# Nanobody design review: a putative pre-16S rRNA nuclease from the Parcubacteria group

Target sequence: MKKLLGIDYGTVKIGLAIADDQMKMAVPYKIIKEADLQQQLVLIKKIIDSEDINEIVVGLPKKLNNDATEQTAITERFIETLKSFDLPVYDADERLTSQAAQQQGIVEDDAVAAMYILQSYLDRHYV

Starting nanobody, numbered sequentially along the chain: EVQLVESGGGVVQPGGSLRLSCAASGFTVGNHNMYWYRQAAGIERELIASISTEGYILYVDSVKGRFTISRDNSENTMYLQMNSLRAEDTGLYYCAAKMLRGGLWRLYWGQGTLVTVSS

Structure prediction before any mutation:
Amino acid sequence: MKKLLGIDYGTVKIGLAIADDQMKMAVPYKIIKEADLQQQLVLIKKIIDSEDINEIVVGLPKKLNNDATEQTAITERFIETLKSFDLPVYDADERLTSQAAQQQGIVEDDAVAAMYILQSYLDRHYV
Amino acid sequence: EVQLVESGGGVVQPGGSLRLSCAASGFTVGNHNMYWYRQAAGIERELIASISTEGYILYVDSVKGRFTISRDNSENTMYLQMNSLRAEDTGLYYCAAKMLRGGLWRLYWGQGTLVTVSS
């Protein structure tokens, strides 16, 4: 059994979603409210251990405007620190899936956003 | 029309038990993945348990061994049996269903039932 953690990273709020390879269905899991990077990593490591997470997928905005550039760099730094956790970490382009859901008004919180990121990853990489 | 209605919430002392119900209409509970969430005051909603169409069950670590999810397709109802309740279990409990509509996965939520665990 493989369990996946989907992450919608923000500097204060981190949305989390979970899935496993039997259901192949992402579900909103929880939101972490923490501004300190090291504390964010401690909390995520705890979840990885307690929920037996085997793989991480992080949404990475790929926009060319000034606002997306700052958030992209922040998220890339976060991804680099996650690689120390000794398990696979992948990024996922969240532009089309998360934006389409946001435009339809169905993204209710950051954990729902993480669900869409993880679900899109599952749909492309797991049959 | 999809509707989910939770019931069974109440006030209970630590160590006590409650059974929550999620009555569904507009769909069959056995045909969709179903979920229980809780929301404590000042905290965002968090997943606590799920049951798949095939009967595969997932519990988050904080409720394993204390909570049991189940469903009864003849009553079109999902249940959450909560034992050994703790103060941190206090909150609004929501059920949810995930459905594919218009090419997008959508979540349908109940209104929530309040569980208060206090001395």
């Amino acid at each position: 059994m493989k369990k996946l953690l989907g992450i919608d990273y923000g500097t204060v709020k981190i949305g989390l979603a979970i899935a496993d390879d039997q259901m192949k269905m992402a579900v909103p899991y929880k939101i972490i409210k923490e501004a300190d990077l090291q504390q964010q990593l401690v909390l995520i490591k705890k979840i990885i251990d307690s929920e037996d997470i085997n793989e991480i997928v992080v949404g990475l905005p790929k926009k060319l405007n000034n606002d997306a550039t700052e958030q992209t760099a922040i998220t890339e730094r976060f991804i680099e620190t996650l690689k120390s956790f000794d398990l696979p970490v992948y990024d996922a382009d969240e532009r089309l899936t998360s934006q389409a859901a946001q435009q339809q008004g169905i993204v209710e919180d950051d954990a729902v956003a993480a669900m869409y990121i993880l679900q899109s990853y599952l749909d492309r990489h797991y049959v | 029309e999809v509707q989910l209605v939770e019931s069974g919430g109440g006030v209970v002392q630590p160590g006590g038990s409650l059974r929550l119900s999620c009555a569904a209409s507009g769909f069959t509970v056995g045909n969709h993945n179903m979920y229980w969430y809780r929301q404590a005051a000042g905290i965002e909603r968090e997943l606590i348990a799920s049951i798949s169409t095939e009967g595969y069950i997932l519990y988050v670590d904080s409720v394993k061994g204390r909570f049991t999810i189940s469903r009864d397709n003849s009553e079109n109802t999902m249940y959450l049996q909560m034992n050994s309740l703790r103060a941190e279990d206090t909150g609004l409990y929501y059920c949810a269903a995930k459905m594919l509509r218009g090419g997008l996965w959508r979540l349908y939520w109940g209104q929530g039932t309040l569980v208060t665990v206090s001395s």

The structures and binding changes described here were predicted by a computational model, and none was observed in an experiment.

## CDR2 and CDR3 contacts

The first mutant, S52E/R106F, was predicted to be harmful. In the starting nanobody, S52 in CDR2 lay against target M23, and R106 in CDR3 rested on target I106. The mutant could not be placed on the target with confidence, so there were no new contacts to show whether the added acid or the loss of arginine mattered more. The starting design remained the parent sequence.

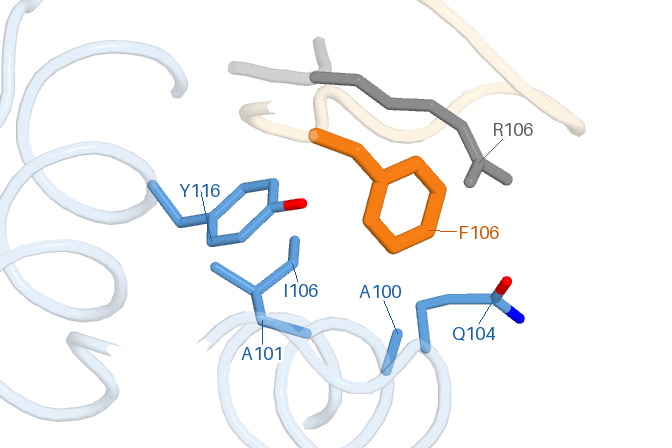
R106F is shown with the old side chain in gray, the new one in orange, and target residues including Q104, I106 and Y116 in blue. The close-ups each come from a single predicted structure, whose polar contacts are dashed; the text goes by what most predictions agree on, which may be fewer bonds.

R106S/L107V also came out as harmful in the prediction and was dropped. Both changes shortened CDR3 side chains that had reached the target: R106 had touched target I106, and L107 had covered target P28 and M115. Smaller residues may have left that nonpolar surface poorly covered, but no reliable pose emerged to support this reading.

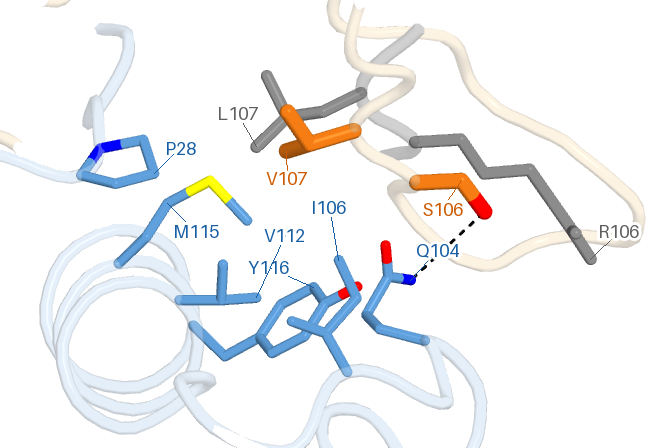
L107V and R106S are shown near target P28, I106, V112 and M115.

Y56T/K98S/W105Q was predicted to be harmless, ranking about level with the parent sequence, which was retained. Binder Y56 had touched target M1, D20 and M23, whereas threonine reached only M23. Binder K98 had lain against target M25 and hydrogen-bonded to Q119 and the A26 backbone, while serine made no lasting contact. At binder position 105, glutamine exchanged the tryptophan's contacts with target M25 and Q119 for M115 and Y116, keeping the backbone hydrogen bond to Y116. That so much could go without a net penalty suggested that the lysine's polar contacts were of limited value.

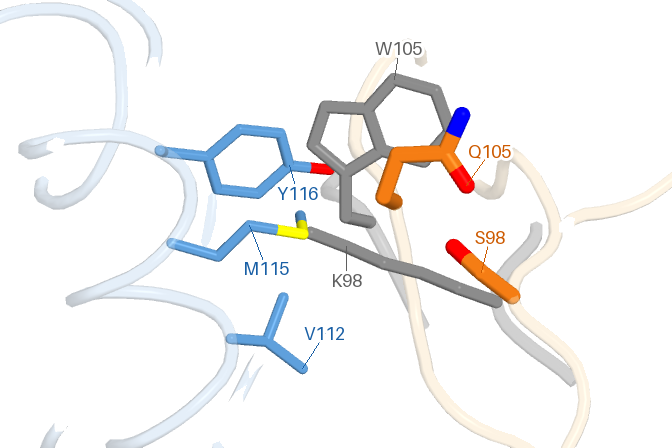
W105Q and K98S are shown with target V112, M115 and Y116, with the old binder laid onto the new pose.

For L58D/W105N/R106L, the predicted effect was harmful, and none of the changes was kept. Binder L58 had only grazed target K3, W105 had lain against target M25 and Q119, and R106 had met target I106. The mutant had no trustworthy pose, which left the cause open. Like the earlier mutants that could not be placed, it had lost the positive charge at binder position 106.

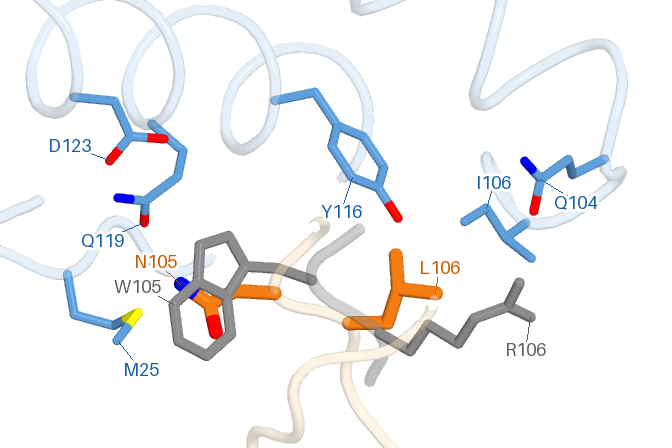
W105N and R106L are shown near target M25, I106, Y116 and Q119, with the mutant laid onto the earlier design's pose.

R106K/L107I was computed to be harmless but brought no gain, so the parent sequence stood. The lysine still met target I106, and the isoleucine still covered target P28 and M115. Elsewhere, binder S52 left target M23, and binder E44 no longer sat near the like charge of target D109. A long cationic side chain followed by a leucine-sized hydrophobic one appeared sufficient for this stretch of CDR3.

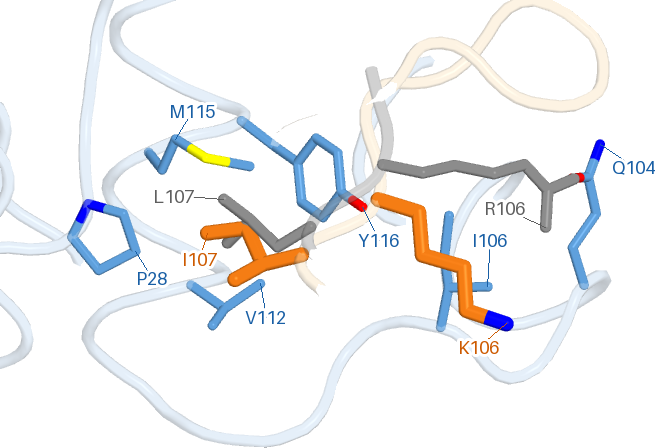
L107I and R106K are shown beside target P28, I106 and M115.

## CDR3 and the surface around target V112 and E108

K98W, made alone, was predicted to be helpful. The lysine's contacts with target M25, A26 and Q119 gave way to tryptophan packing against target I106, V112, M115 and Y116. This largely nonpolar patch probably rewarded a side chain that could be buried without stripping water from a charge.

The whole pose shifted as well. Binder D61 gained a salt bridge to target K3, binder V60 reached target E51, and binder S52 moved from target M23 to M25. Binder Y37 lost its packing against target P28, and binder E44 moved clear of target D109. Some of the benefit may therefore have arisen far from the change itself. This mutant became the parent sequence.

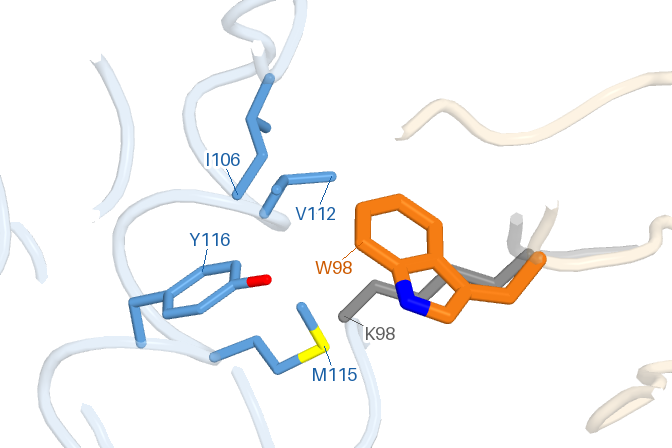
K98W is shown with target I106, V112, M115 and Y116, with the old binder laid onto the new pose.

Against that new parent sequence, L58Y/W98V/L104V was harmless in the model, with no clear movement either way. Binder L58 had touched target I18 and M23; tyrosine lay against K3, I18 and V27 and hydrogen-bonded to K3. Valine at binder position 98 kept only target V112, and the change at 104 moved that residue's contact from target G105 to E108. Binder W105 and L107 also picked up target Y116 and P28, respectively. These gains may have offset the loss of the tryptophan's broad surface. The changes were not carried forward.

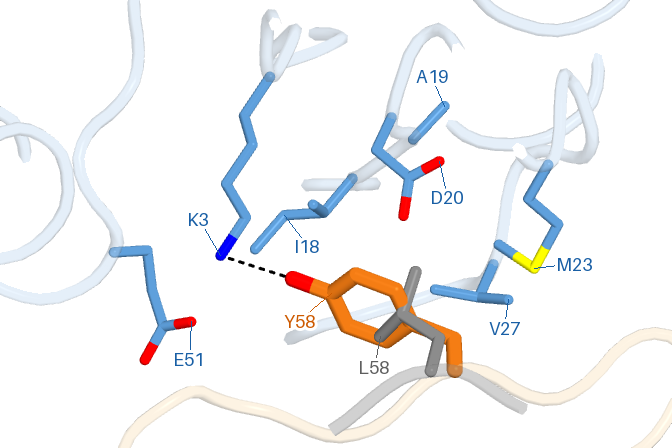
L58Y is shown among target K3, I18, M23 and V27.

The prediction for W98L/L104H was a helpful one. Leucine at binder position 98 held on to target V112 and M115 while giving up I106 and Y116. Binder L104 had touched target G105, whereas histidine lay against I106 and E108 and hydrogen-bonded to E108. Further contacts appeared between binder L58 and target V27 and between binder L100 and target Q104, along with a hydrogen bond from binder E46 to target Y29. A compact hydrophobic residue and a polar partner for the acid may together have seated the loop better, although their shares could not be separated. Both entered the parent sequence.

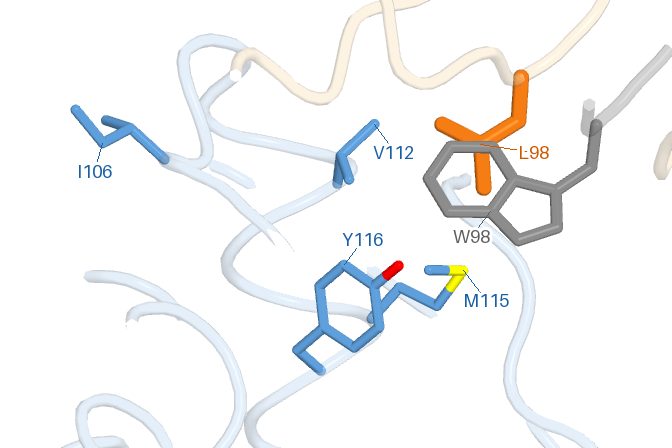
W98L is shown facing target I106, V112, M115 and Y116.

H104R was predicted to be harmless, leaving the ranking essentially unchanged. Arginine stayed against target E108 and replaced the histidine's hydrogen bond with a salt bridge, but it lost target I106. An ion pair at a protein surface competes with water, so it may have been worth no more than the contacts it displaced. The parent sequence kept histidine.

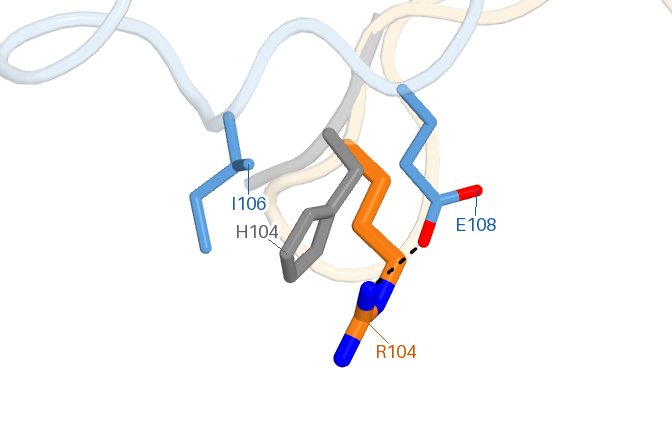
H104R is shown next to target I106 and E108.

## The target's M23–M25 loop and the neighboring CDR3 site

N33W, in CDR1, was predicted to be severely harmful and was discarded. The asparagine had made no persistent contact with the target, while tryptophan reached target M25 and V27. However, the hydrogen bond from binder E46 to target Y29 disappeared, as did a salt bridge between binder R106 and target E108. The bulky ring may have gained its local packing by disturbing the fit elsewhere.

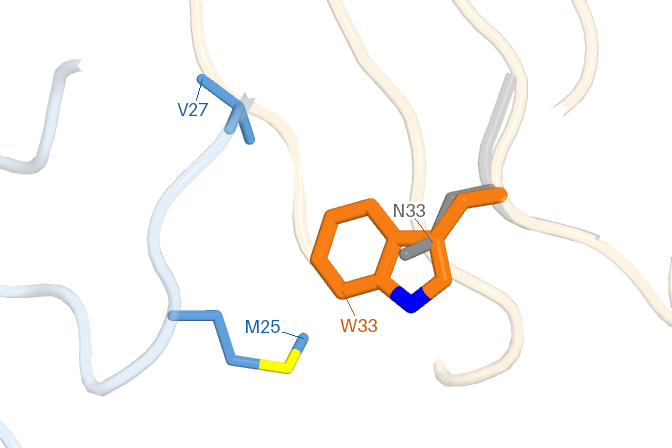
N33W is shown with target M25 and V27.

Y56I/H104R registered as harmless in the prediction, with no advantage to carry forward. Isoleucine touched target M23 and M25 just as the tyrosine had. Arginine again formed a salt bridge with target E108, in place of the histidine's hydrogen bond and packing. The flexible methionines apparently did not need an aromatic partner at binder position 56.

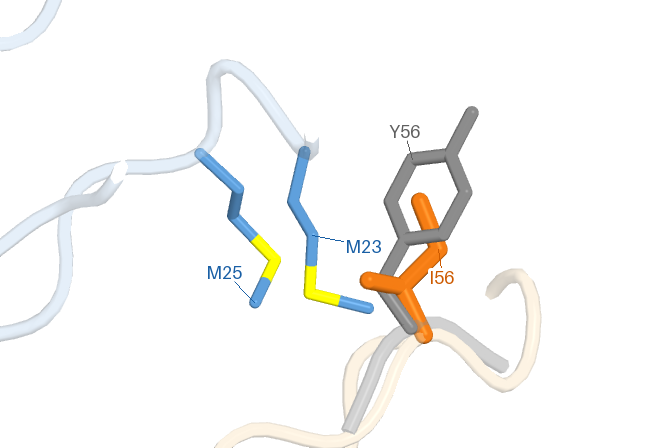
Y56I is shown beside target M23 and M25.

With Y56I/L98Y, the predicted effect was strongly harmful, and the parent sequence stayed as it was. The isoleucine again preserved the contacts with target M23 and M25. Tyrosine at binder position 98 kept target V112, lost M115, and both touched and hydrogen-bonded to Y116. Because Y56I had just been tolerated, L98Y was the likelier cause, though it was not tested alone. The contacts did not explain so large a loss, and neither did size alone, since tryptophan had been accommodated there.

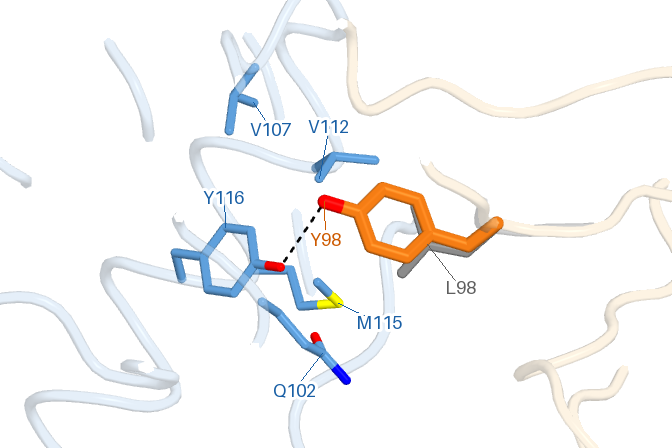
L98Y is shown near target V107, V112, M115 and Y116.

Y56T/L58F/H104R was predicted to be helpful and became the parent sequence. Threonine kept target M25 but released M23, while phenylalanine added M23 to the leucine's contacts with target I18 and V27. Arginine formed its salt bridge with target E108 and gave up I106. Binder Y35 lost target V27, and binder L98 lost target M115. Since H104R alone had made little difference, the CDR2 pair plausibly contributed, with a ring at 58 spanning the hydrophobic surface beside a smaller residue at 56. No single change could be credited.

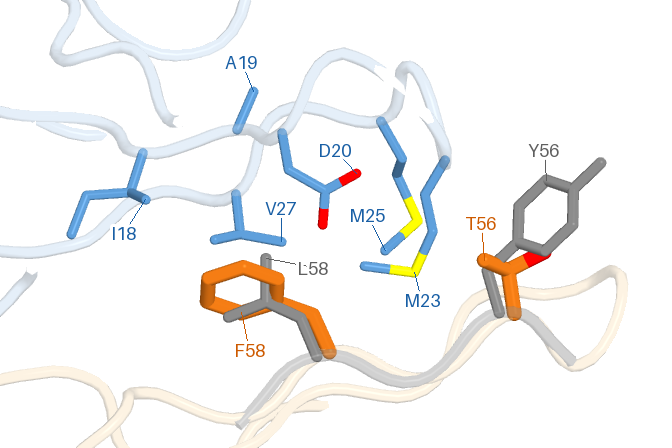
L58F and Y56T are shown with target I18, M23, M25 and V27.

The model found T56Y/R104L/W105Y harmless, about equal to the parent sequence, and it was not adopted. Tyrosine at binder position 56 touched target M25 as threonine had. Leucine at 104 traded the salt bridge with target E108 for contact with I106. Tyrosine at 105 lay against target Y116 instead of G105 and V107, yet kept the main-chain hydrogen bonds to the backbone of target I106 and E108. Binder Y35, L98 and L107 regained target V27, M115 and P28, respectively. Backbone pairing, which depends little on side-chain identity, may have made this part of CDR3 tolerant.

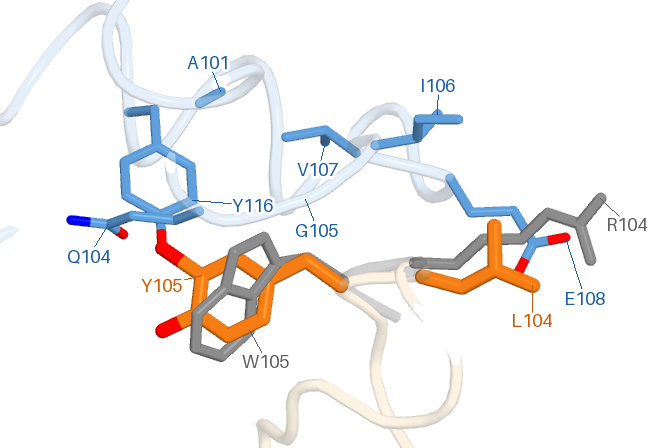
W105Y and R104L are shown along target G105, I106, V107 and E108, together with Y116.

## Around target P28 and the I106 strand

Y35K/S52E/G103Q was predicted to be very harmful and was set aside. Lysine still touched target P28 as the tyrosine had, and glutamate lay against target M25, which the serine had only brushed. Glutamine preserved the glycine's backbone pairing with target I106. These contacts did not account for the drop. Placing charges against nonpolar residues could have been costly, as could replacing a flexible glycine in the loop.

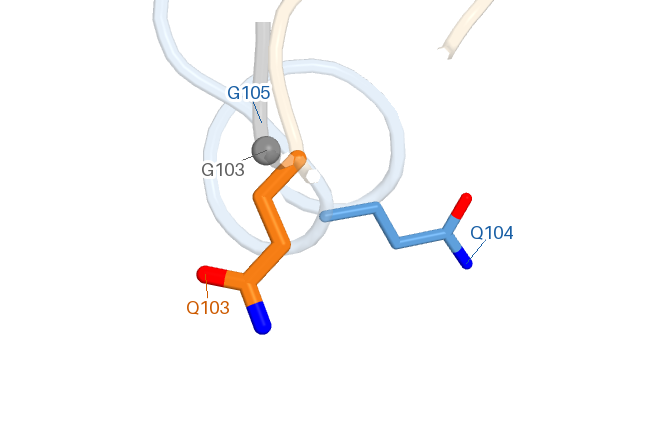
G103Q is shown beside target Q104 and G105.

Y35W/S52Y/L100Q likewise had a strongly harmful predicted effect and was not kept. Tryptophan maintained the contact with target P28. Tyrosine at binder position 52 reached well beyond the serine, meeting target M25 and V27 and hydrogen-bonding to the A26 backbone. Binder L100 had rested on target Q104, but glutamine only skimmed target Q103, Q104 and G105, and binder E46 lost its packing against target Y29. Crowding by the larger rings and a looser CDR3 were both possible causes.

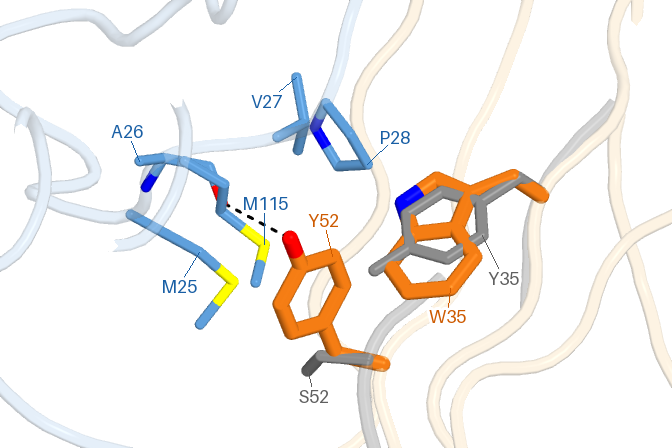
S52Y and Y35W are shown with target M25, A26, V27 and P28.

Y35F/I57V/L107Y was computed to be highly harmful, leaving the parent sequence in place. Binder Y35 had touched target P28, I57 had made only glancing contact with target M23 and M25, and L107 had sat against target V112. No dependable pose was obtained for the mutant. The missing hydroxyl at 35 or the larger ring at 107 might have mattered, but the three changes could not be disentangled.

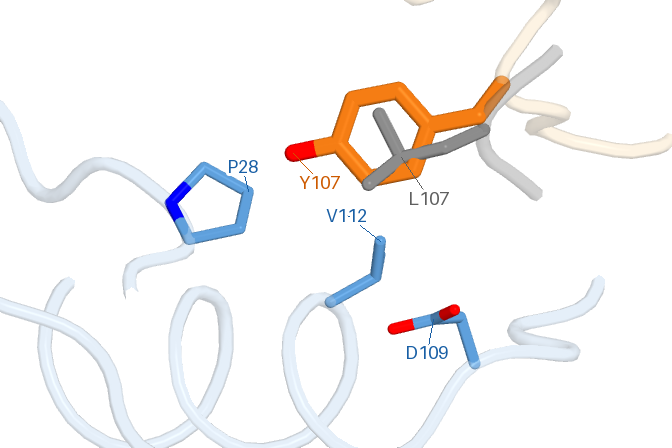
L107Y is shown near target P28, D109 and V112.

## The interface as a whole

The best design carried Y56T/L58F/K98L/L104R relative to the starting nanobody. It ranked far above the start in predicted binding, and its interface was modelled with confidence.

Final sequence: EVQLVESGGGVVQPGGSLRLSCAASGFTVGNHNMYWYRQAAGIERELIASISTEGTIFYVDSVKGRFTISRDNSENTMYLQMNSLRAEDTGLYYCAALMLRGGRWRLYWGQGTLVTVSS

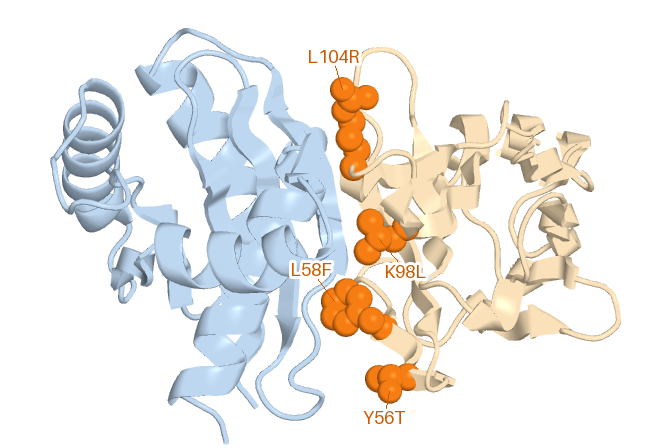
The whole final complex is shown with the target in pale blue, the binder in pale orange, and the side chains that differ from the start as orange spheres.

The predictions favored a binder that used its framework as well as its loops. Binder Y37 hydrogen-bonded to the backbone of target P28, L47 paired with the backbone of target Y29, and E46 and D61 formed salt bridges with target K30 and K3, respectively. These positions were never varied, so their importance was inferred from contacts alone. In CDR2, the favored combination put phenylalanine at 58 over target I18, M23 and V27, while position 56 accepted threonine, isoleucine or tyrosine.

In CDR3, the clearest preference was for a hydrophobic residue such as leucine or tryptophan at 98, facing target V112. Binder G103 and W105 paired with the backbone of the target's I106–E108 strand, flanked by leucines at binder positions 100 and 107. Histidine or arginine at 104 suited target E108, although a salt bridge there was optional. Every mutant that lost the positive charge at binder position 106 fared worse, always in the company of other changes.

The predictions argued against tryptophan at binder position 33 and probably tyrosine at 98. They also disfavored combinations that replaced Y35, put glutamate or tyrosine at 52, or put valine or tyrosine at 107. Added bulk near target M25–P28 from binder positions 33, 35 and 52 accompanied large predicted losses, even when it created new contacts.